Interviewer: What chemical problem does this site pose?

Designer: The target, a CHRD domain-containing protein from Paenibacillaceae, offers glycine- and proline-rich loops beside a helix. An antibody has to satisfy exposed backbone, cover hydrophobic side chains and accommodate charges close by. Every structure and outcome here comes from computed predictions of the interface, not from measurement.

Interviewer: The target sequence, possibly a single domain of the protein, is: MPSVNTYARGIAFFLFKRWNHHLKLKFFVKVEDTRNVTKIDLHLGQRGHNGPVIATLFRASGTGISVDRGFVKGVMKKGDLQGPIRGLSLRFLLREIKNHNVYVNVHTTEHPKGEIRGQIKKFKRHHS

The starting antibody Fv is: VH: QVQLVQSGAEVKKPGSSVKVSCKASGYTSKYYSINWVRQAPGQGLEWMGRVVLIYGHTDYAEKFKKRVTITADKSTSTAYMELSSLRSEDTAVYYCARMDLFRTDMAYWGQGTLVTVSS VL: EIVLTQSPDFQSVTPKEKVTITCSANSAIDRLYWYQQKPDQSPKLWVHGASTLQSGVPSRFSGSGSGTDFTLTINSLEAEDAATYYCHHSQSFPLTFGGGTKVEIK

Predicted complex (target, then binder):
Amino acid sequence: MPSVNTYARGIAFFLFKRWNHHLKLKFFVKVEDTRNVTKIDLHLGQRGHNGPVIATLFRASGTGISVDRGFVKGVMKKGDLQGPIRGLSLRFLLREIKNHNVYVNVHTTEHPKGEIRGQIKKFKRHHS
Amino acid sequence: QVQLVQSGAEVKKPGSSVKVSCKASGYTSKYYSINWVRQAPGQGLEWMGRVVLIYGHTDYAEKFKKRVTITADKSTSTAYMELSSLRSEDTAVYYCARMDLFRTDMAYWGQGTLVTVSS
Amino acid sequence: EIVLTQSPDFQSVTPKEKVTITCSANSAIDRLYWYQQKPDQSPKLWVHGASTLQSGVPSRFSGSGSGTDFTLTINSLEAEDAATYYCHHSQSFPLTFGGGTKVEIK
Repeated sequence: MPSVNTYARGIAFFLFKRWNHHLKLKFFVKVEDTRNVTKIDLHLGQRGHNGPVIATLFRASGTGISVDRGFVKGVMKKGDLQGPIRGLSLRFLLREIKNHNVYVNVHTTEHPKGEIRGQIKKFKRHHS
Repeated sequence: QVQLVQSGAEVKKPGSSVKVSCKASGYTSKYYSINWVRQAPGQGLEWMGRVVLIYGHTDYAEKFKKRVTITADKSTSTAYMELSSLRSEDTAVYYCARMDLFRTDMAYWGQGTLVTVSS
Repeated sequence: EIVLTQSPDFQSVTPKEKVTITCSANSAIDRLYWYQQKPDQSPKLWVHGASTLQSGVPSRFSGSGSGTDFTLTINSLEAEDAATYYCHHSQSFPLTFGGGTKVEIK
């Protein structure tokens, strides 16, 4: 198993993988009892502050999806970064996650600015 | 306090190039971009591109992509915008503006640099 | 590309009357900004996050709206408010401004 940095919170965790000198972000966002999910984003911002979207992890077509229990998962590359950090590396994103400057936000039709928010924190120690 | 100081006015002939500087001072964060915005006489504001100062990363408006080069010298906290193949319609005031990567507003603007292109 | 369409292009308004400026986007905006620019001056950030007044902005100004439709209002125009107002987004590249609304005292 390659070197892994894992950040966990009640609704999301992230794995950074290094393969052939390339960094990739594998993500898993737990979604429970959420109606009409339209978008799941990463934002640049400290706790208590709203900041810009820097990546889109999931976007529903149409009116959104309702989720009883599940994970939204995928792999993000450096080219998927957007907003103020477009063109920067996933190492920049990893650093900002470690510095507590990134949060995940689940958007719904009723709460287009976000219904569920989780600040991403560094785990002190990772066990698989 | 944050301050952006631009180089002085320039008069240029069609077909030449102009390079405008923007020196930033008085800030404590190095995670910002310098954005270039121009305004032709009597016209609105037009974003040209940006540079993230400490990384040198740029993004350009498609309209200017082939003619504009934006660079940064982080040792002097200075951004440069070079516009080539000048035409009369490039006559404008050119502004630099600082955008913090977290806030994404442009609260700090340079004084503007008038570039006049005439034959 | 997000296109911002301002209306009207120009208003001449009697002092103490209400000014309404609209900004419409061709797709949803999460973070909209308003700038004030007086002749021969750099633009000044006036409203951020669609509705939060920048420090020092008089309370007669208000910003509202979400999604694609936004409004800047001056509820009782003062002489010092004569300026051009621009909406702006920095959500995605390219960054764009509205075409501007020039407000004059009648």

Numbering runs sequentially along each chain. The first substitution is light Arg31Lys, in CDR-L1, where the arginine rests on target Pro52. Would it hurt the binder's grip?

Designer: Yes, it is predicted to weaken binding. Lysine only grazes target Asn50, and heavy Tyr55 loses its hydrogen bond to target Arg95. Keeping the charge is apparently not enough, though the contacts don't settle why. The starting design remains the incumbent, our best so far.

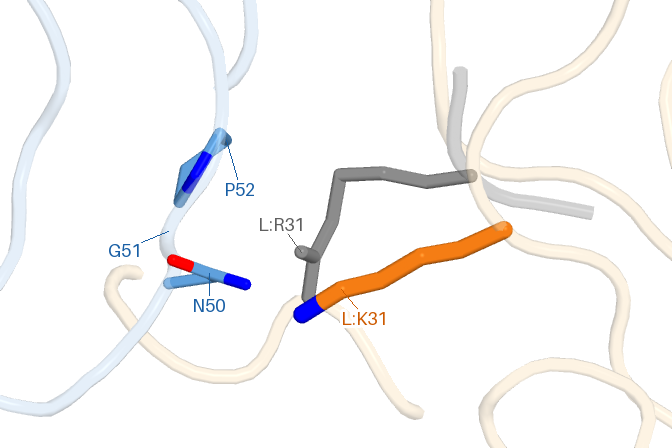
Light Arg31Lys near target Asn50, Gly51 and Pro52, with the old side chain gray, the new one orange and the target blue. The close-ups each come from a single predicted structure, whose polar contacts are dashed; the text follows the consensus of the predictions, so the two can differ.

Interviewer: Light Leu32, next door, has no steady target contact. Would Leu32Met make a stronger or weaker candidate?

Designer: Neither; it seems equivalent in the prediction. Methionine stays clear of the target too, which probably explains it. We keep leucine.

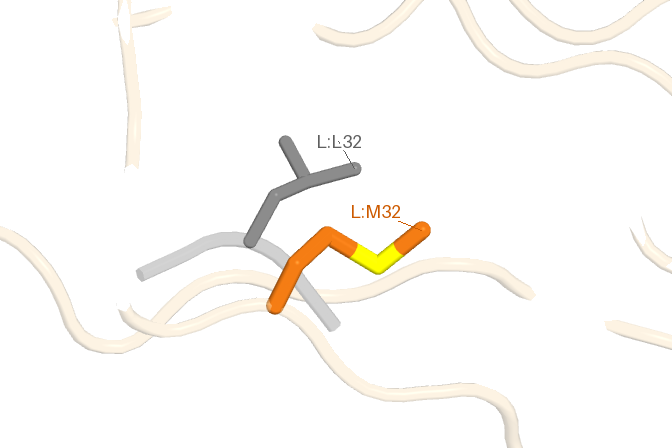
Light Leu32Met, with no target residue close enough to draw.

Interviewer: Heavy His57, in CDR-H2, lies against target Gly87 and Leu88, while light Ala50, in CDR-L2, makes no lasting contact. With heavy His57Tyr and light Ala50Val, would the complex be more or less stable?

Designer: Much less stable, by prediction. No reliable binding arrangement emerges, so there are no new contacts to read, and this design cannot apportion blame. Both are dropped.

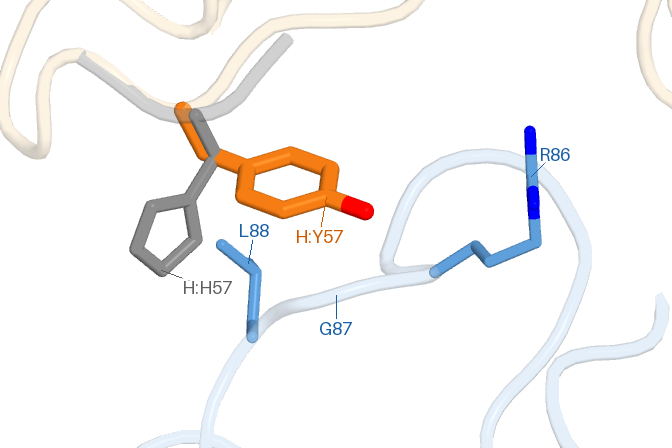
Heavy His57Tyr near target Arg86, Gly87 and Leu88.

Interviewer: Heavy Phe102, in CDR-H3, packs against target Leu44 and Asn101. Would Phe102Asn hurt the grip?

Designer: Yes, predicted binding falls sharply, and the antibody can no longer be placed with confidence. A small polar amide presumably cannot replace a ring covering the hydrophobic Leu44. Phenylalanine stays.

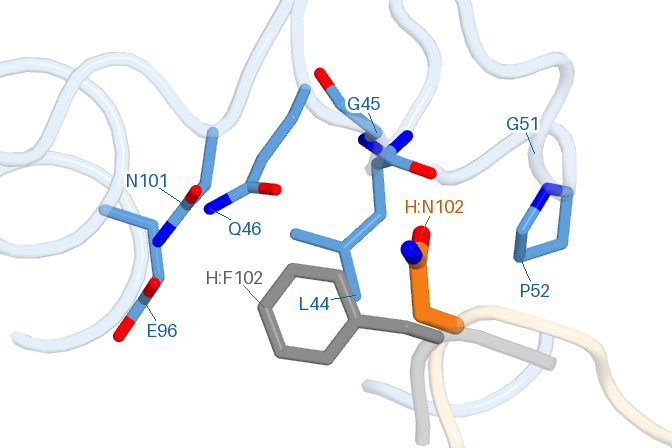
Heavy Phe102Asn, laid onto the earlier pose, near target Leu44, Gly45, Pro52 and Asn101.

Interviewer: Heavy Arg50, in CDR-H2, hydrogen-bonds to the backbone of target Pro84 and Arg86. Is heavy Arg50Trp with heavy Phe102Thr, again replacing the ring on Leu44, stronger or weaker?

Designer: Far weaker, the prediction suggests, again without a trustworthy pose. Losing the ring may be enough to explain that, so the cost of tryptophan is unknown. The incumbent stands.

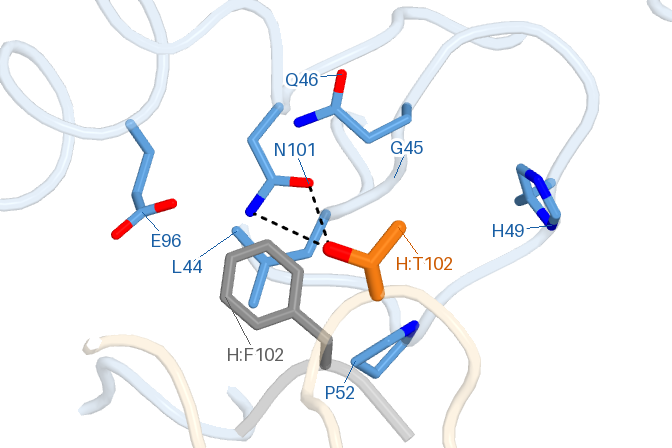
Heavy Phe102Thr near target Leu44, Gly45, Pro52 and Asn101.

Interviewer: Heavy Tyr55, in CDR-H2, touches target Leu88 and Phe92 and hydrogen-bonds to Arg95. Light Phe93, in CDR-L3, leans on target Arg86. What would heavy Tyr55Asp with light Phe93Tyr do to stability?

Designer: The modelled complex is more stable, and this becomes the incumbent. Asp55 only brushes target Gly87 and Leu88, while light Tyr93 keeps Arg86 and adds target Gly83. Heavy Ile54 now meets target Phe92, and heavy Tyr31 packs against and hydrogen-bonds to target Glu96. Removing the bulky ring may let its neighbours settle against the helix, but neither substitution can take the credit alone.

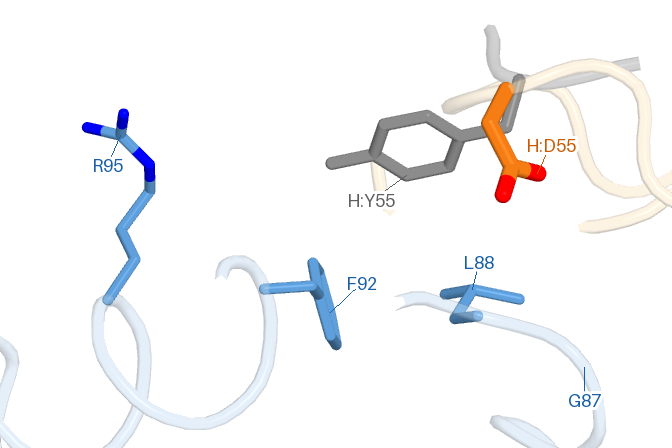
Heavy Tyr55Asp near target Gly87, Leu88, Phe92 and Arg95.

Interviewer: Heavy His57 now hydrogen-bonds to the backbone of target Arg86, besides touching Gly87 and Leu88. Would His57Tyr alone hurt?

Designer: Yes, binding is expected to weaken. Tyrosine lies against Arg86 and Gly87 without the hydrogen bond or the Leu88 contact, and light Tyr93 loses Arg86. The larger ring seems to fit poorly in these surroundings, so histidine stays.

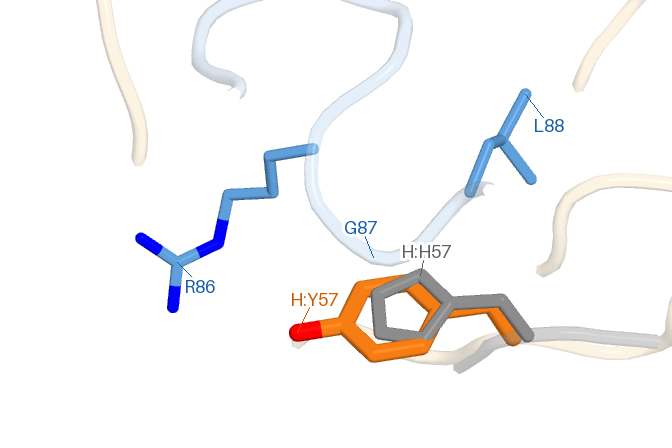
Heavy His57Tyr beside target Arg86, Gly87 and Leu88.

Interviewer: Heavy Val52, in CDR-H2, touches target Leu88. Is Val52Leu a stronger or weaker candidate?

Designer: Weaker, as modelled. Leucine still meets Leu88, and light Arg31 even gains target Gly51, so the contacts don't explain the drop. Perhaps the space suits a shorter side chain. We keep valine.

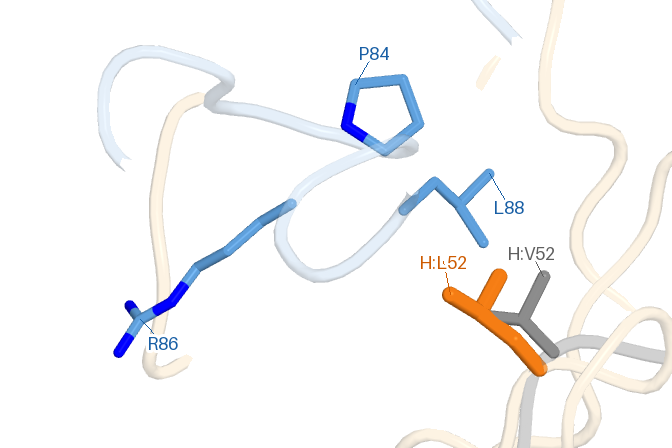
Heavy Val52Leu near target Pro84, Arg86 and Leu88.

Interviewer: Heavy Tyr31, in CDR-H1, packs on target Phe92 and Glu96 and hydrogen-bonds to the latter. Heavy Asp55 skims target Gly87 and Leu88. With Tyr31Ala and Asp55Leu, is the complex more or less stable?

Designer: Far less stable in the prediction. Leu55 reaches Leu88, but Ala31 holds nothing steadily and heavy Ile54 leaves Phe92. Losing hold of the helix is a plausible cause, though the two substitutions aren't separated. Neither is kept.

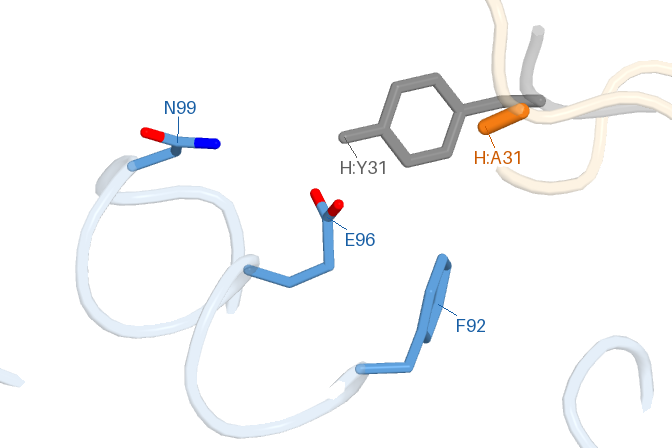
Heavy Tyr31Ala near target Phe92, Glu96 and Asn99.

Interviewer: Heavy Asp59, in CDR-H2, forms a salt bridge with target Arg86, and light Tyr93 touches target Gly83 and Arg86. Would heavy Asp59Tyr with light Tyr93Gln hurt the grip?

Designer: Yes, predicted binding weakens. Tyr59 packs against and hydrogen-bonds to Arg86, while Gln93 bonds to the Gly83 backbone. But the salt bridge is gone, as is the bond from heavy Arg50 to target Pro84. Neutral partners may serve Arg86 less well, though either substitution could be responsible. The incumbent holds.

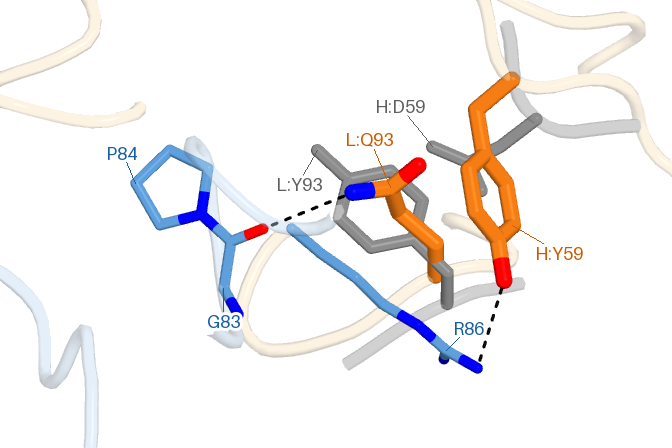
Light Tyr93Gln and heavy Asp59Tyr near target Gly83, Pro84 and Arg86.

Interviewer: And heavy Asp59Val alone, at that same salt bridge: stronger or weaker?

Designer: Far weaker, by prediction. Valine touches target Arg86 but cannot balance its charge. Heavy Arg50 again loses its bond to Pro84, and heavy Tyr31 and Ile54 lose packing on the target helix. New hydrogen bonds, from heavy Tyr31 to target Arg95 and light Arg31 to the target Asn50 backbone, don't compensate. The salt bridge probably organizes the surrounding interface, so aspartate stays.

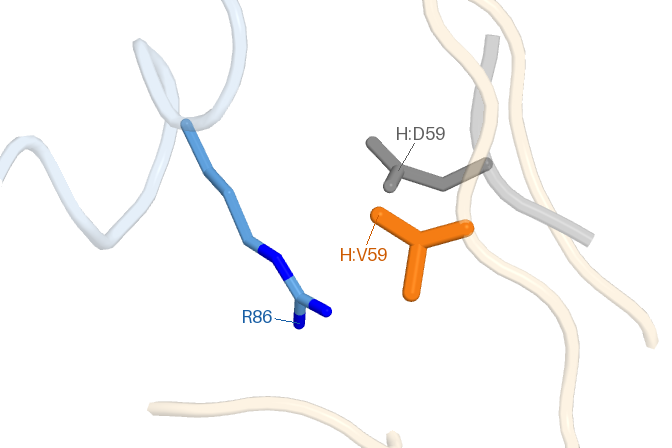
Heavy Asp59Val beside target Arg86.

Interviewer: Heavy Asp55 makes only glancing contact with target Gly87 and Leu88. Would Asp55Glu leave the complex more or less stable?

Designer: More stable, as computed, making this the new incumbent. Glutamate packs against target Leu88 and Ser89 and hydrogen-bonds to both the backbone and side chain of Ser89. One extra methylene apparently brings the carboxylate within reach of those donors.

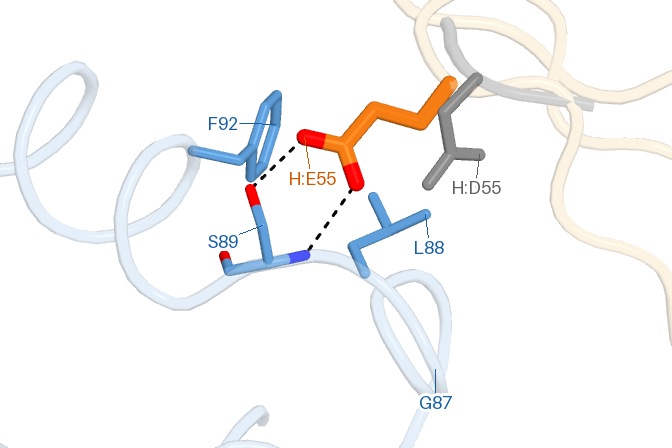
Heavy Asp55Glu near target Gly87, Leu88, Ser89 and Phe92.

Interviewer: With Glu55 in place, heavy His57 still bonds to the target Arg86 backbone and touches Gly87 and Leu88. Would His57Tyr hurt here?

Designer: No, predicted binding holds about steady. Tyrosine lacks the hydrogen bond but packs against all three residues, while heavy Arg50 comes close to the like-charged target Arg86. Retaining Leu88 may be why it costs less than before, suggesting that its effect depends on its neighbours. With no gain, histidine stays.

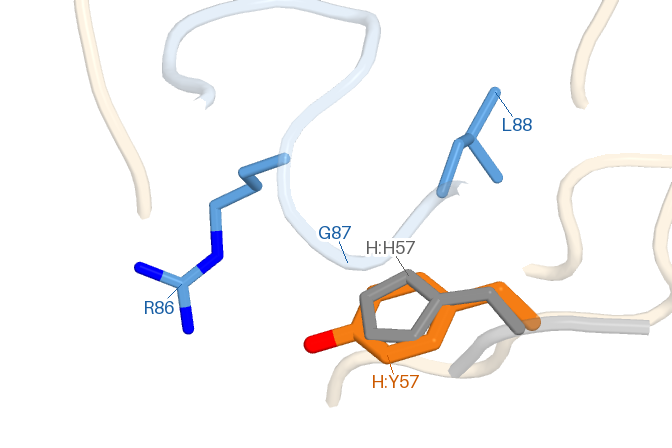
Heavy His57Tyr alongside target Arg86, Gly87 and Leu88.

Interviewer: Light Arg31 still rests on target Pro52. Is Arg31Tyr stronger or weaker?

Designer: Neither; the two look equivalent in the prediction. Tyrosine gives up Pro52 and merely grazes target Gly51, so neither that contact nor the charge seems essential in this design. Arginine is retained.

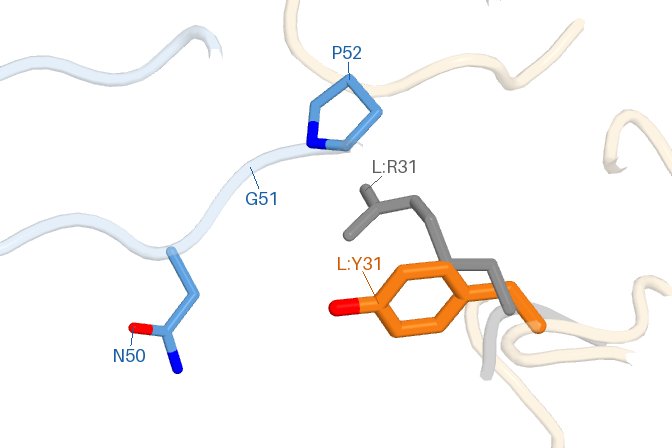
Light Arg31Tyr near target Asn50, Gly51 and Pro52.

Interviewer: Which design is best overall?

Designer: The one carrying heavy Tyr55Glu, reached by way of aspartate, and light Phe93Tyr. It is predicted to bind far better than the start, with a confidently modelled interface.

Its sequence is: VH: QVQLVQSGAEVKKPGSSVKVSCKASGYTSKYYSINWVRQAPGQGLEWMGRVVLIEGHTDYAEKFKKRVTITADKSTSTAYMELSSLRSEDTAVYYCARMDLFRTDMAYWGQGTLVTVSS VL: EIVLTQSPDFQSVTPKEKVTITCSANSAIDRLYWYQQKPDQSPKLWVHGASTLQSGVPSRFSGSGSGTDFTLTINSLEAEDAATYYCHHSQSYPLTFGGGTKVEIK

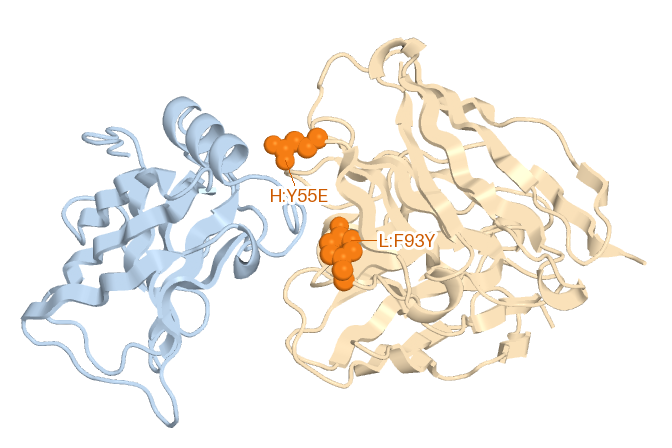
The final complex, with the target pale blue, the binder pale orange and side chains that differ from the start as orange spheres.

Interviewer: What does this target want from a binder?

Designer: The predictions favor an acid at heavy 59 to pair with target Arg86, an aromatic ring at heavy 102 over target Leu44, and a glutamate at heavy 55 long enough to reach target Ser89.

Around these, the best design holds the target loop backbone with heavy Arg50 and His57, covers target Phe92 with heavy Tyr31 and Ile54, and sets light Tyr93 against target Gly83 and Arg86. Heavy Leu101 and Thr104 cover target Pro84. The individual worth of most of these supporting contacts is untested.

The predictions argue against small polar residues at heavy 102, losing the charge at heavy 59, leucine at heavy 52 and lysine at light 31. Tyrosine at heavy 57 is neutral at best.